# Fitting a minibinder to an archaeal peptidase A2 domain

Nonpolar side chains favor being covered, while backbone groups and charges give up their water at a cost unless they find new partners. The site considered here, on an archaeal peptidase A2 domain-containing protein, mixes all of these across strands, loops and a short stretch of helix, so a binder has to reconcile their demands.

The target's sequence is: MNIWRNRSSTVGYVYVDIIIRGKKEKKIKALVDTGASYVVLNSQTIKELELSPTPYKVVLTLADKRQVEARLYVAEAEAEGRKGPILVAELDTPTPLVGIFALETLGLKPNPLTGKLEIVGPEGGYLL

The starting minibinder, 63 residues long, is: MIARKVRFVPDPNENFNFEDMATLMRLFDKFGIEVEYDFKNDEEYEKYLRRFREFQKYLEKNR

Predicted structure:
């Protein structure tokens, strides 16, 4: 009997297809993570997008309580027909992440029951 | 990974992209992100003050 197999691993995870633009652009599938502030991309993706470095770094606290320092970049993001500027933290994670700052900028909220993003605010986020 | 504190850590071999920096500062303000400046000595501090003044002039011209 395999009762540990369940729908909860499907429910509660929300992924987004998001276009991220630097000098180049790339469409990626990222995990929506409301426990994260930033969009998180690995070094290879940042290089492919040709994002310009900034002199700013953020200290991130990981789930295992380790602290790491990640350089910040600026990019444009587009998802669900909405676009706006985002902050990207450079960190090698198993999957790209989309955190709350990008969701607020795009006016989106995850729905774990449907596995989709919902439009809940203005595009660009600055009209508040 | 909630983080609202950011350190200024310039690379002396890189030029700033002022448009990206202007966008970044707006996002920092919008999301309540604090910037910490931690310079090793007065010479390093003065170097970045000159670059910072150039950035401020850019912001005034491109408001």
């Amino acid at each position: 009997m395999n009762i540990w197999r369940n729908r909860s691993s499907t429910v509660g995870y929300v992924y987004v297809d998001i276009i991220i633009r630097g000098k180049k652009e790339k469409k990626i599938k990222a995990l929506v993570d409301t426990g994260a502030s930033y969009v998180v991309l690995n070094s290879q993706t940042i290089k492919e997008l040709e994002l310009s470095p900034t002199p700013y770094k953020v200290v991130l606290t990981l789930a295992d309580k380790r602290q790491v320092e990640a350089r910040l970049y600026v990019a444009e993001a587009e998802a669900e027909g909405r676009k706006g500027p985002i902050l990207v933290a450079e960190l090698d994670t198993p999957t790209p992440l989309v955190g709350i700052f990008a969701l607020e900028t795009l006016g989106l909220k995850p729905n774990p029951l449907t596995g989709k993003l919902e439009i809940v605010g203005p595009e660009g986020g600055y009209l508040l | 990974m909630i983080a609202r504190k950011v350190r200024f850590v310039p690379d002396p071999n890189e030029n700033f992209n002022f448009e990206d920096m202007a966008t970044l500062m707006r996002l920092f303000d919008k999301f309540g992100i604090e910037v910490e400046y931690d310079f090793k000595n007065d010479e390093e501090y003065e170097k970045y003050l000159r670059r910072f003044r150039e950035f401020q002039k850019y912001l005034e011209k491109n408001r």

None of these binders has been made or assayed, and all structures and outcomes are computed. Each variant is compared with its parent, the best design up to that point.

## 1. A3S/R7M/F31K

What happens with serine in the binder's opening loop, methionine in its first strand and lysine in its first helix? The variant is a poorer predicted binder, so the parent stays.

S3 keeps alanine's backbone hydrogen bonds to target S37 and Y38. M7 still pairs with the backbone of target K57 and rests against K57 and V59, but gives up arginine's salt bridge to target E69. K31 stays against target F101, hydrogen bonding to its backbone and to T105 and forming a salt bridge with E104. These polar gains may not repay the loss of a ring and the old salt bridge, though no substitution is isolated here.

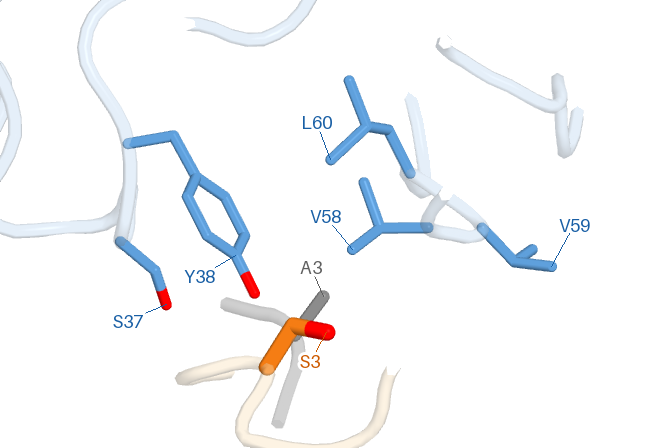
A3S near target S37 and Y38, with the old side chain gray, the new one orange and target residues blue. The close-ups each come from a single predicted structure, whose polar contacts are dashed; the text follows the consensus of the predictions, so the two can differ.

## 2. L24I

Does it matter if a leucine in the first helix becomes its isomer, isoleucine? Predicted affinity is about the same, and the parent keeps L24.

Both side chains lie against target T54, Y56, V74 and L87. This largely nonpolar patch seems to accept either branching pattern.

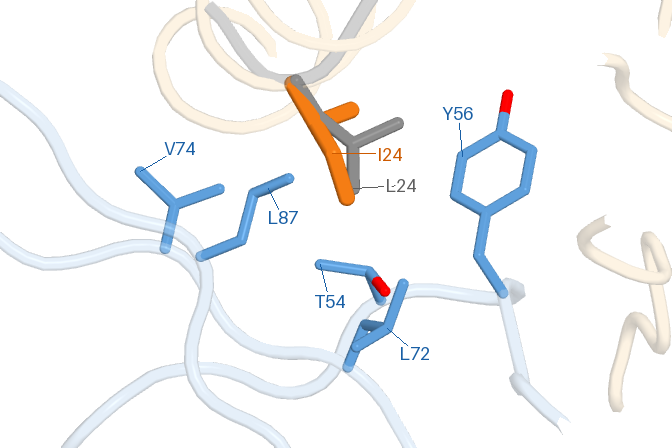
L24I beside target T54, Y56, V74 and L87.

## 3. R4F/K5T/L27F

Suppose the first strand sheds two positive charges while the first helix gains a ring: how does the design fare? It ranks lower and is set aside.

F4 touches target F101, as arginine does, and adds S37. Position 5 only grazes target V58 and V59 either way. F27 keeps leucine's hold on target P85, I86 and L87, but trades Y126 for F101 and L127. Binder A3 loses its backbone hydrogen bonds and binder F28 leaves target L72, so the new rings may be unsettling their neighbors.

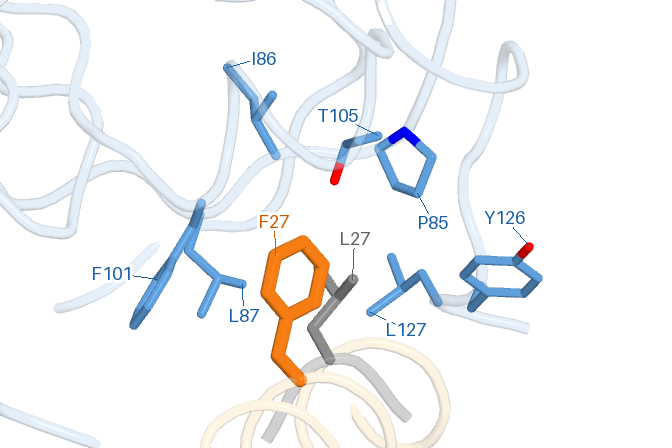
L27F among target P85, I86, L87, F101, Y126 and L127.

## 4. M1Q/D11E

What comes of glutamine at the binder's first position and a longer acid in the loop after the first strand? Predicted affinity is higher, and this variant becomes the parent.

M1 makes backbone hydrogen bonds with target G35 and S37 and contacts A36, L60 and L62, whereas Q1 hardly engages the target. D11 has no lasting contact, but E11 reaches target R71 and forms a salt bridge. The backbone of binder V9 also bonds to that arginine. Glutamate's extra reach plausibly explains the gain, although the substitutions are not tried separately.

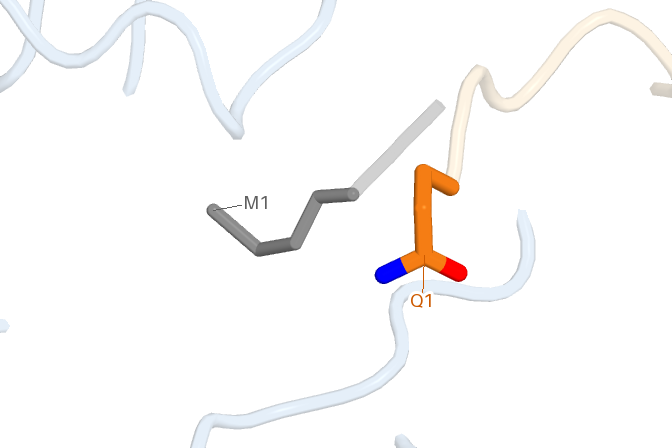
M1Q with the old binder laid onto the new pose and no target residue near enough to draw.

## 5. F28Y

How much difference does a hydroxyl on a ring in the first helix make? It is predicted to diminish binding sharply, and F28 stays.

Phenylalanine sits against target Y56, L72 and L87. Tyrosine loses L72, and its hydroxyl finds no hydrogen bond on the target. Placing an unpaired polar group in nonpolar surroundings is a likely cost. Binder R4 also leaves target F101, and binder V9 loses its bond to target R71.

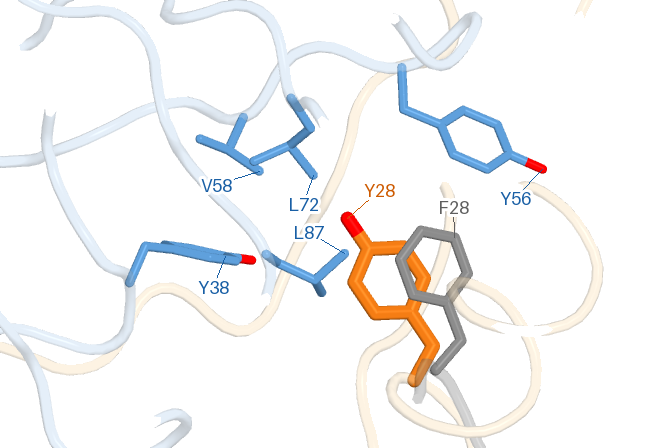
F28Y with target Y38, Y56, L72 and L87.

## 6. F31L

What if leucine replaces the phenylalanine late in the first helix? The variant is expected to be a weaker binder, so the parent is retained.

The ring spans target F101 and E104, while leucine reaches only F101. Binder L27 also slips off target I86. In this pose, the smaller side chain apparently covers too little surface.

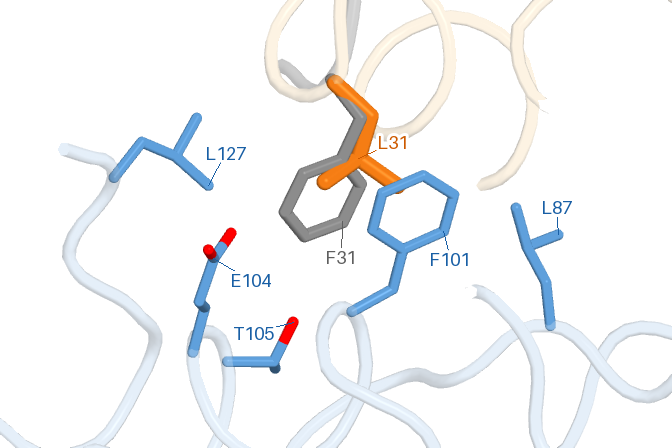
F31L facing target F101, E104 and T105.

## 7. K5R/F8L/K61E

How do arginine and leucine in the first strand combine with a charge reversal in the second helix? Together they rank lower, and none is adopted here.

R5 skims target V58 and V59 as lysine does, L8 keeps phenylalanine's contacts with target P55 and Y56, and position 61 has no stable contact in either form. The losses appear at target R71, which no longer bonds to binder V9 or packs with binder E11. The contacts do not reveal which substitution is responsible.

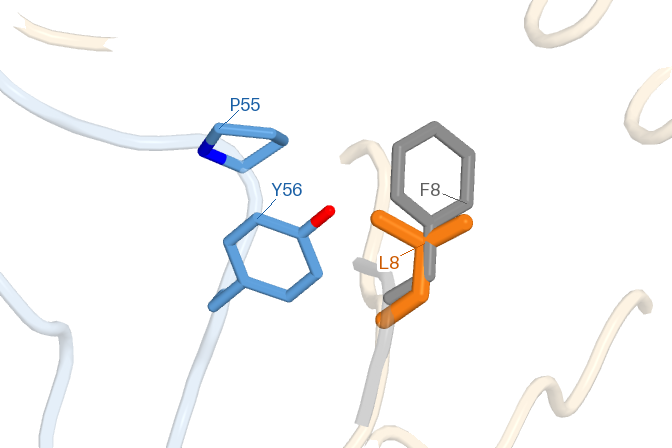
F8L next to target P55 and Y56.

## 8. F8L/N15P/D20A

What does that same leucine do alongside a loop proline and an alanine in the first helix? The combination is predicted to boost binding, and all three substitutions carry forward.

The pose shifts. L8 lies on target Y56 and V58, where F8 touches P55 and Y56. P15 gains a backbone hydrogen bond to target R71 that asparagine lacks. A20 exchanges aspartate's hydrogen bond to target S52 for packing against S52 and V74. Elsewhere, binder R7 pairs with the backbone of target V59 and binder R4 forms a salt bridge with target E104, while A3 lets go.

Proline may stiffen the loop, and alanine may let the helix settle differently. Since F8L also occurs in a lower-ranked variant, its value probably depends on its company.

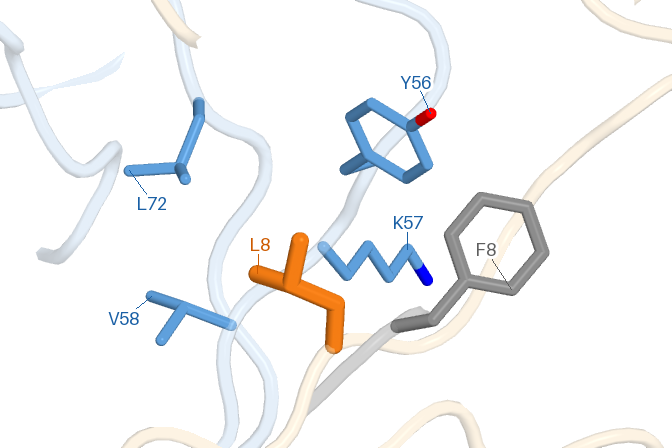
F8L near target Y56, K57, V58 and L72, with the old binder laid onto the new pose.

## 9. F31L

How does leucine at position 31 fare on the current parent? This time it gives a better predicted binder, which becomes the parent.

Here F31 contacts only target F101, so leucine has no E104 contact to forfeit. L31 keeps that contact, and binder V6 and F28 join it on the target's ring, although binder R7 loses its pairing with target V59. The smaller side chain may give its neighbors room to close in. A substitution's effect can thus reverse when the surrounding design changes.

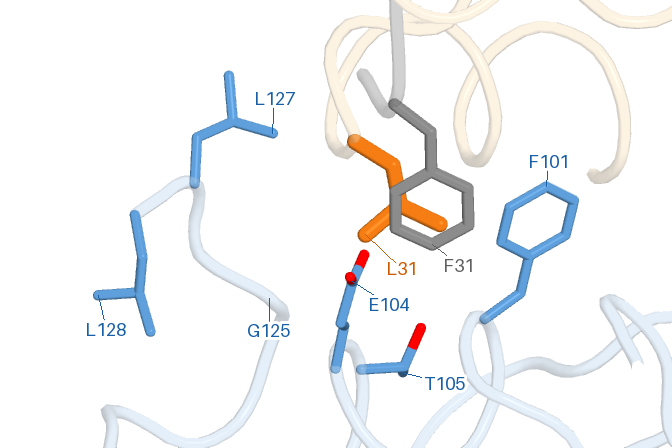
F31L beside target F101, E104, T105 and L127.

## 10. L27P

What follows from placing proline within the first helix? Predicted affinity is far lower, and L27 is kept.

Leucine covers target P85, I86 and L87. The variant cannot be placed reliably on the target, so there are no new contacts to compare. Proline lacks the amide hydrogen that helical bonding needs, and it probably distorts the helix as well as removing leucine's nonpolar surface.

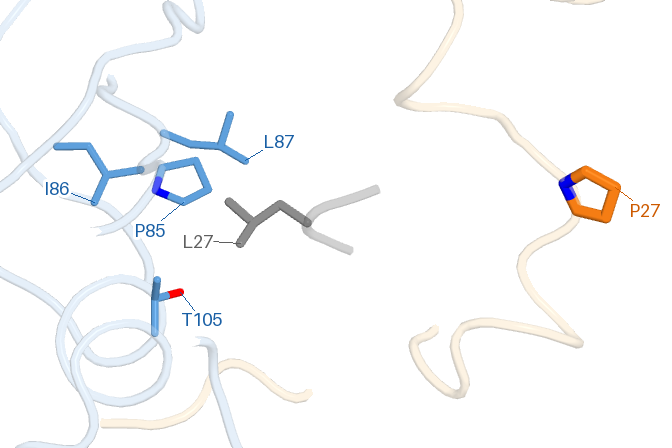
L27P laid onto the earlier design's pose, near target P85, I86 and L87.

## 11. T23N/M25R/Y48H

What is the effect of asparagine and arginine in the first helix, with histidine in the second? The variant is expected to be a much weaker binder and is dropped.

T23 rests on target V74, which N23 merely brushes. M25 touches target Y56, whereas R25 makes no lasting contact. H48 preserves tyrosine's packing and hydrogen bond with target Y56. Binder E11 gains a salt bridge to target K57, but thinner nonpolar packing along the first helix may outweigh it.

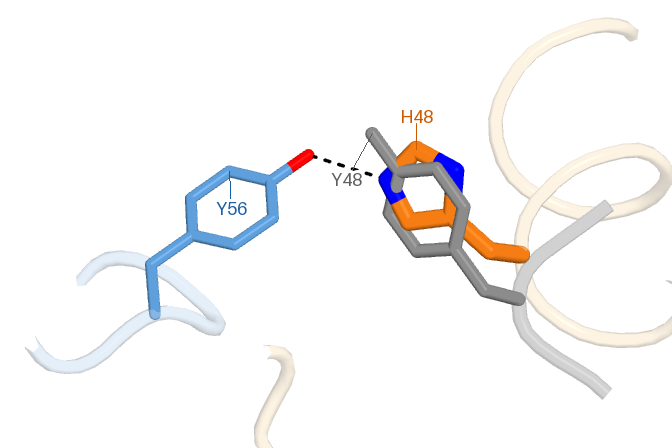
Y48H alongside target Y56.

## 12. L8Y/L31N

What if the leucines at positions 8 and 31 become tyrosine and asparagine? The design ranks far lower, and both leucines stay.

In the strand, Y8 keeps target Y56 and adds P55, and in the helix, N31 still touches target F101. The pose shifts, however, breaking binder V9's backbone pairing with target K57 and binder R4's salt bridge with target E104. The larger ring may displace the strand, and a polar amide may suit the target's F101 poorly. Either could contribute.

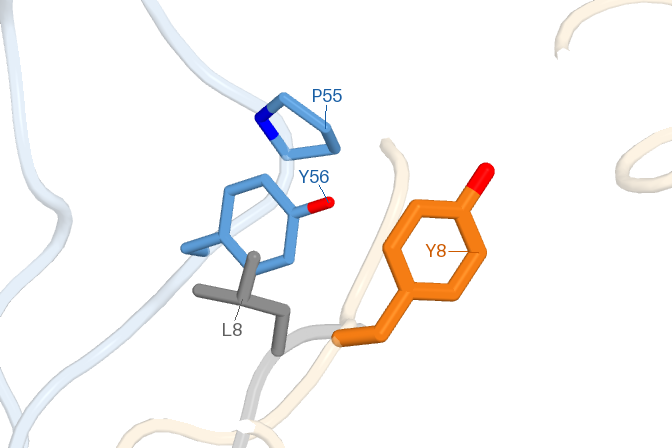
L8Y near target P55 and Y56, with the old binder laid onto the new pose.

## 13. N13D/N17S/F28Y

How does tyrosine at position 28 fare when two loop asparagines change with it? Predicted affinity is higher, and all three substitutions enter the parent.

Position 13 stays without a stable contact. N17 only skirts target S52 and P53, while S17 forms a backbone-to-backbone hydrogen bond with P53. Y28 keeps target L87, leaves F101, and both packs against and hydrogen bonds to target Y38. Binder R7 also regains its pairing with target V59.

Unlike in variant 5, the tyrosine now has a polar partner, which may be why it is accommodated. The gain could also come from the loop.

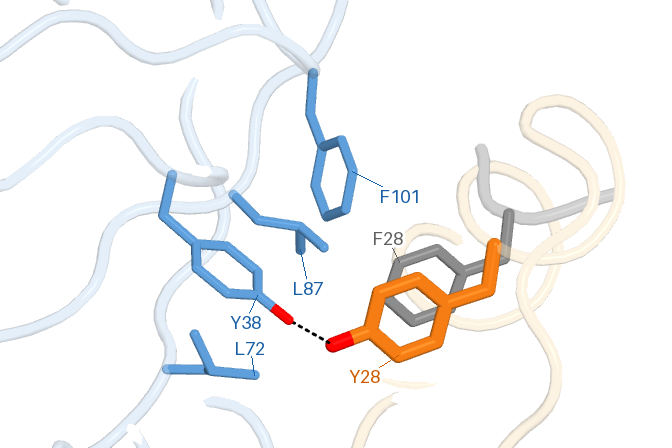
F28Y among target Y38, L72, L87 and F101.

## 14. V9I/M25L/K30R

What do three conservative substitutions across the first strand and helix add up to? Predicted binding is essentially unchanged, so the parent stands.

I9 retains valine's backbone bond to target K57 and its contact with E69, and adds packing on K57. Position 25 remains at the fringe of target Y56. R30 loses lysine's hydrogen bond to the backbone of target G124, and binder R7 parts from target V59. Gains and losses appear to cancel.

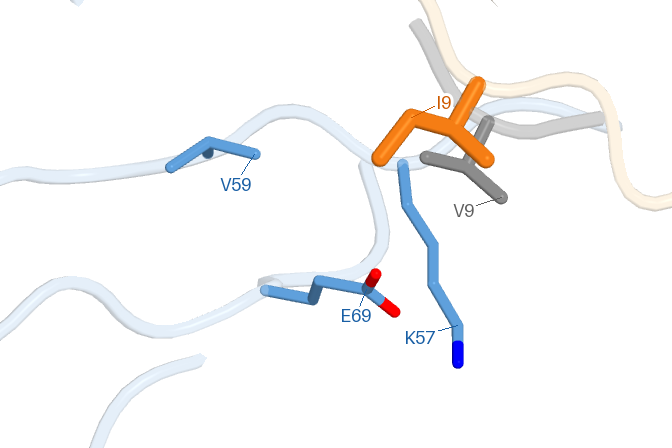
V9I beside target K57, V59 and E69.

## 15. P10S

What happens when serine replaces the proline in the first strand? The variant is a far poorer predicted binder, and P10 is retained.

Proline's ring lies against target Y56, while serine scarcely reaches P55 or Y56. The substitution probably costs both a nonpolar contact and a useful restraint on the backbone, which a new contact between binder E14 and target R71 does not make up for.

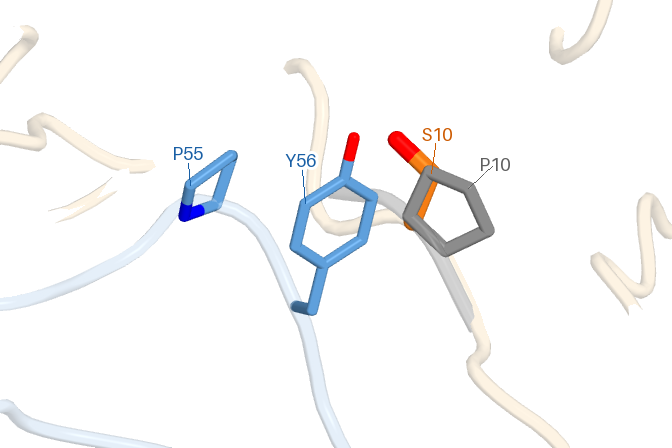
P10S next to target P55 and Y56.

## 16. M21L

Does exchanging methionine for leucine in the first helix change anything? It is predicted to diminish binding greatly, so M21 stays.

Both residues contact target P55 and Y56. Binder A20 loses target T54 and binder L24 loses target L72, but other contacts appear, and these shifts do not readily explain so large a drop. Methionine's flexible, unbranched chain may fit where leucine's fork cannot.

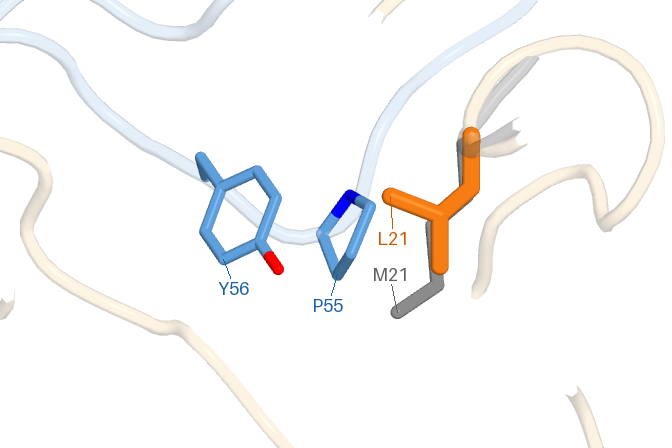
M21L against target P55 and Y56.

## What the predictions favor

The best design is variant 13, which ranks far higher than the start and carries M1Q/F8L/D11E/N13D/N15P/N17S/D20A/F28Y/F31L.

Its sequence is: QIARKVRLVPEPDEPFSFEAMATLMRLYDKLGIEVEYDFKNDEEYEKYLRRFREFQKYLEKNR

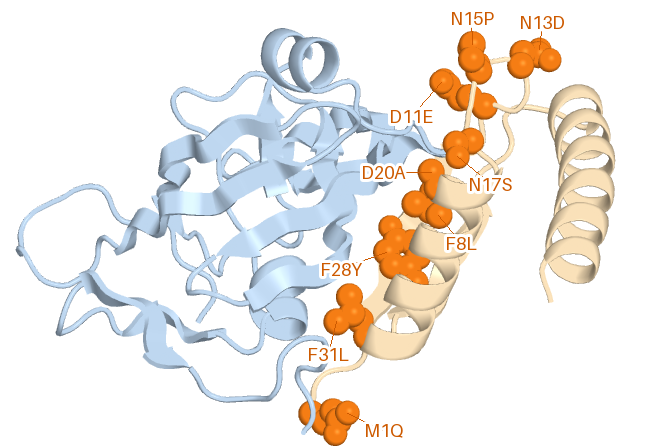
The final complex, with the target pale blue, the binder pale orange and side chains that differ from the start as orange spheres.

The predictions favor a binder whose strand and following loop pair with the target's backbone: binder R7 with V59, V9 with K57, E11 with P55 and S17 with P53. Complementary charges flank this pairing. In the final pose, binder R4 meets target E104, E11 meets target K57 and E14 meets target R71.

Around target Y56, the favored binder residues are nonpolar and particular in shape: leucine at 8, proline at 10, methionine at 21 and leucine at 24, where isoleucine does about as well in the starting design. The binder's first helix covers target V74 with small A20 and T23, the stretch from P85 to L87 with L27, and F101 with a nonpolar residue at 31 whose best size depends on the pose. Tyrosine at binder position 28 appears suitable when it can hydrogen bond to target Y38.

The predictions argue against proline at binder position 27, serine at 10, leucine at 21 and an unpartnered hydroxyl at 28. Asparagine at 23, arginine at 25 and polar residues at 31 also look unfavorable, though these are seen only in combination with other substitutions.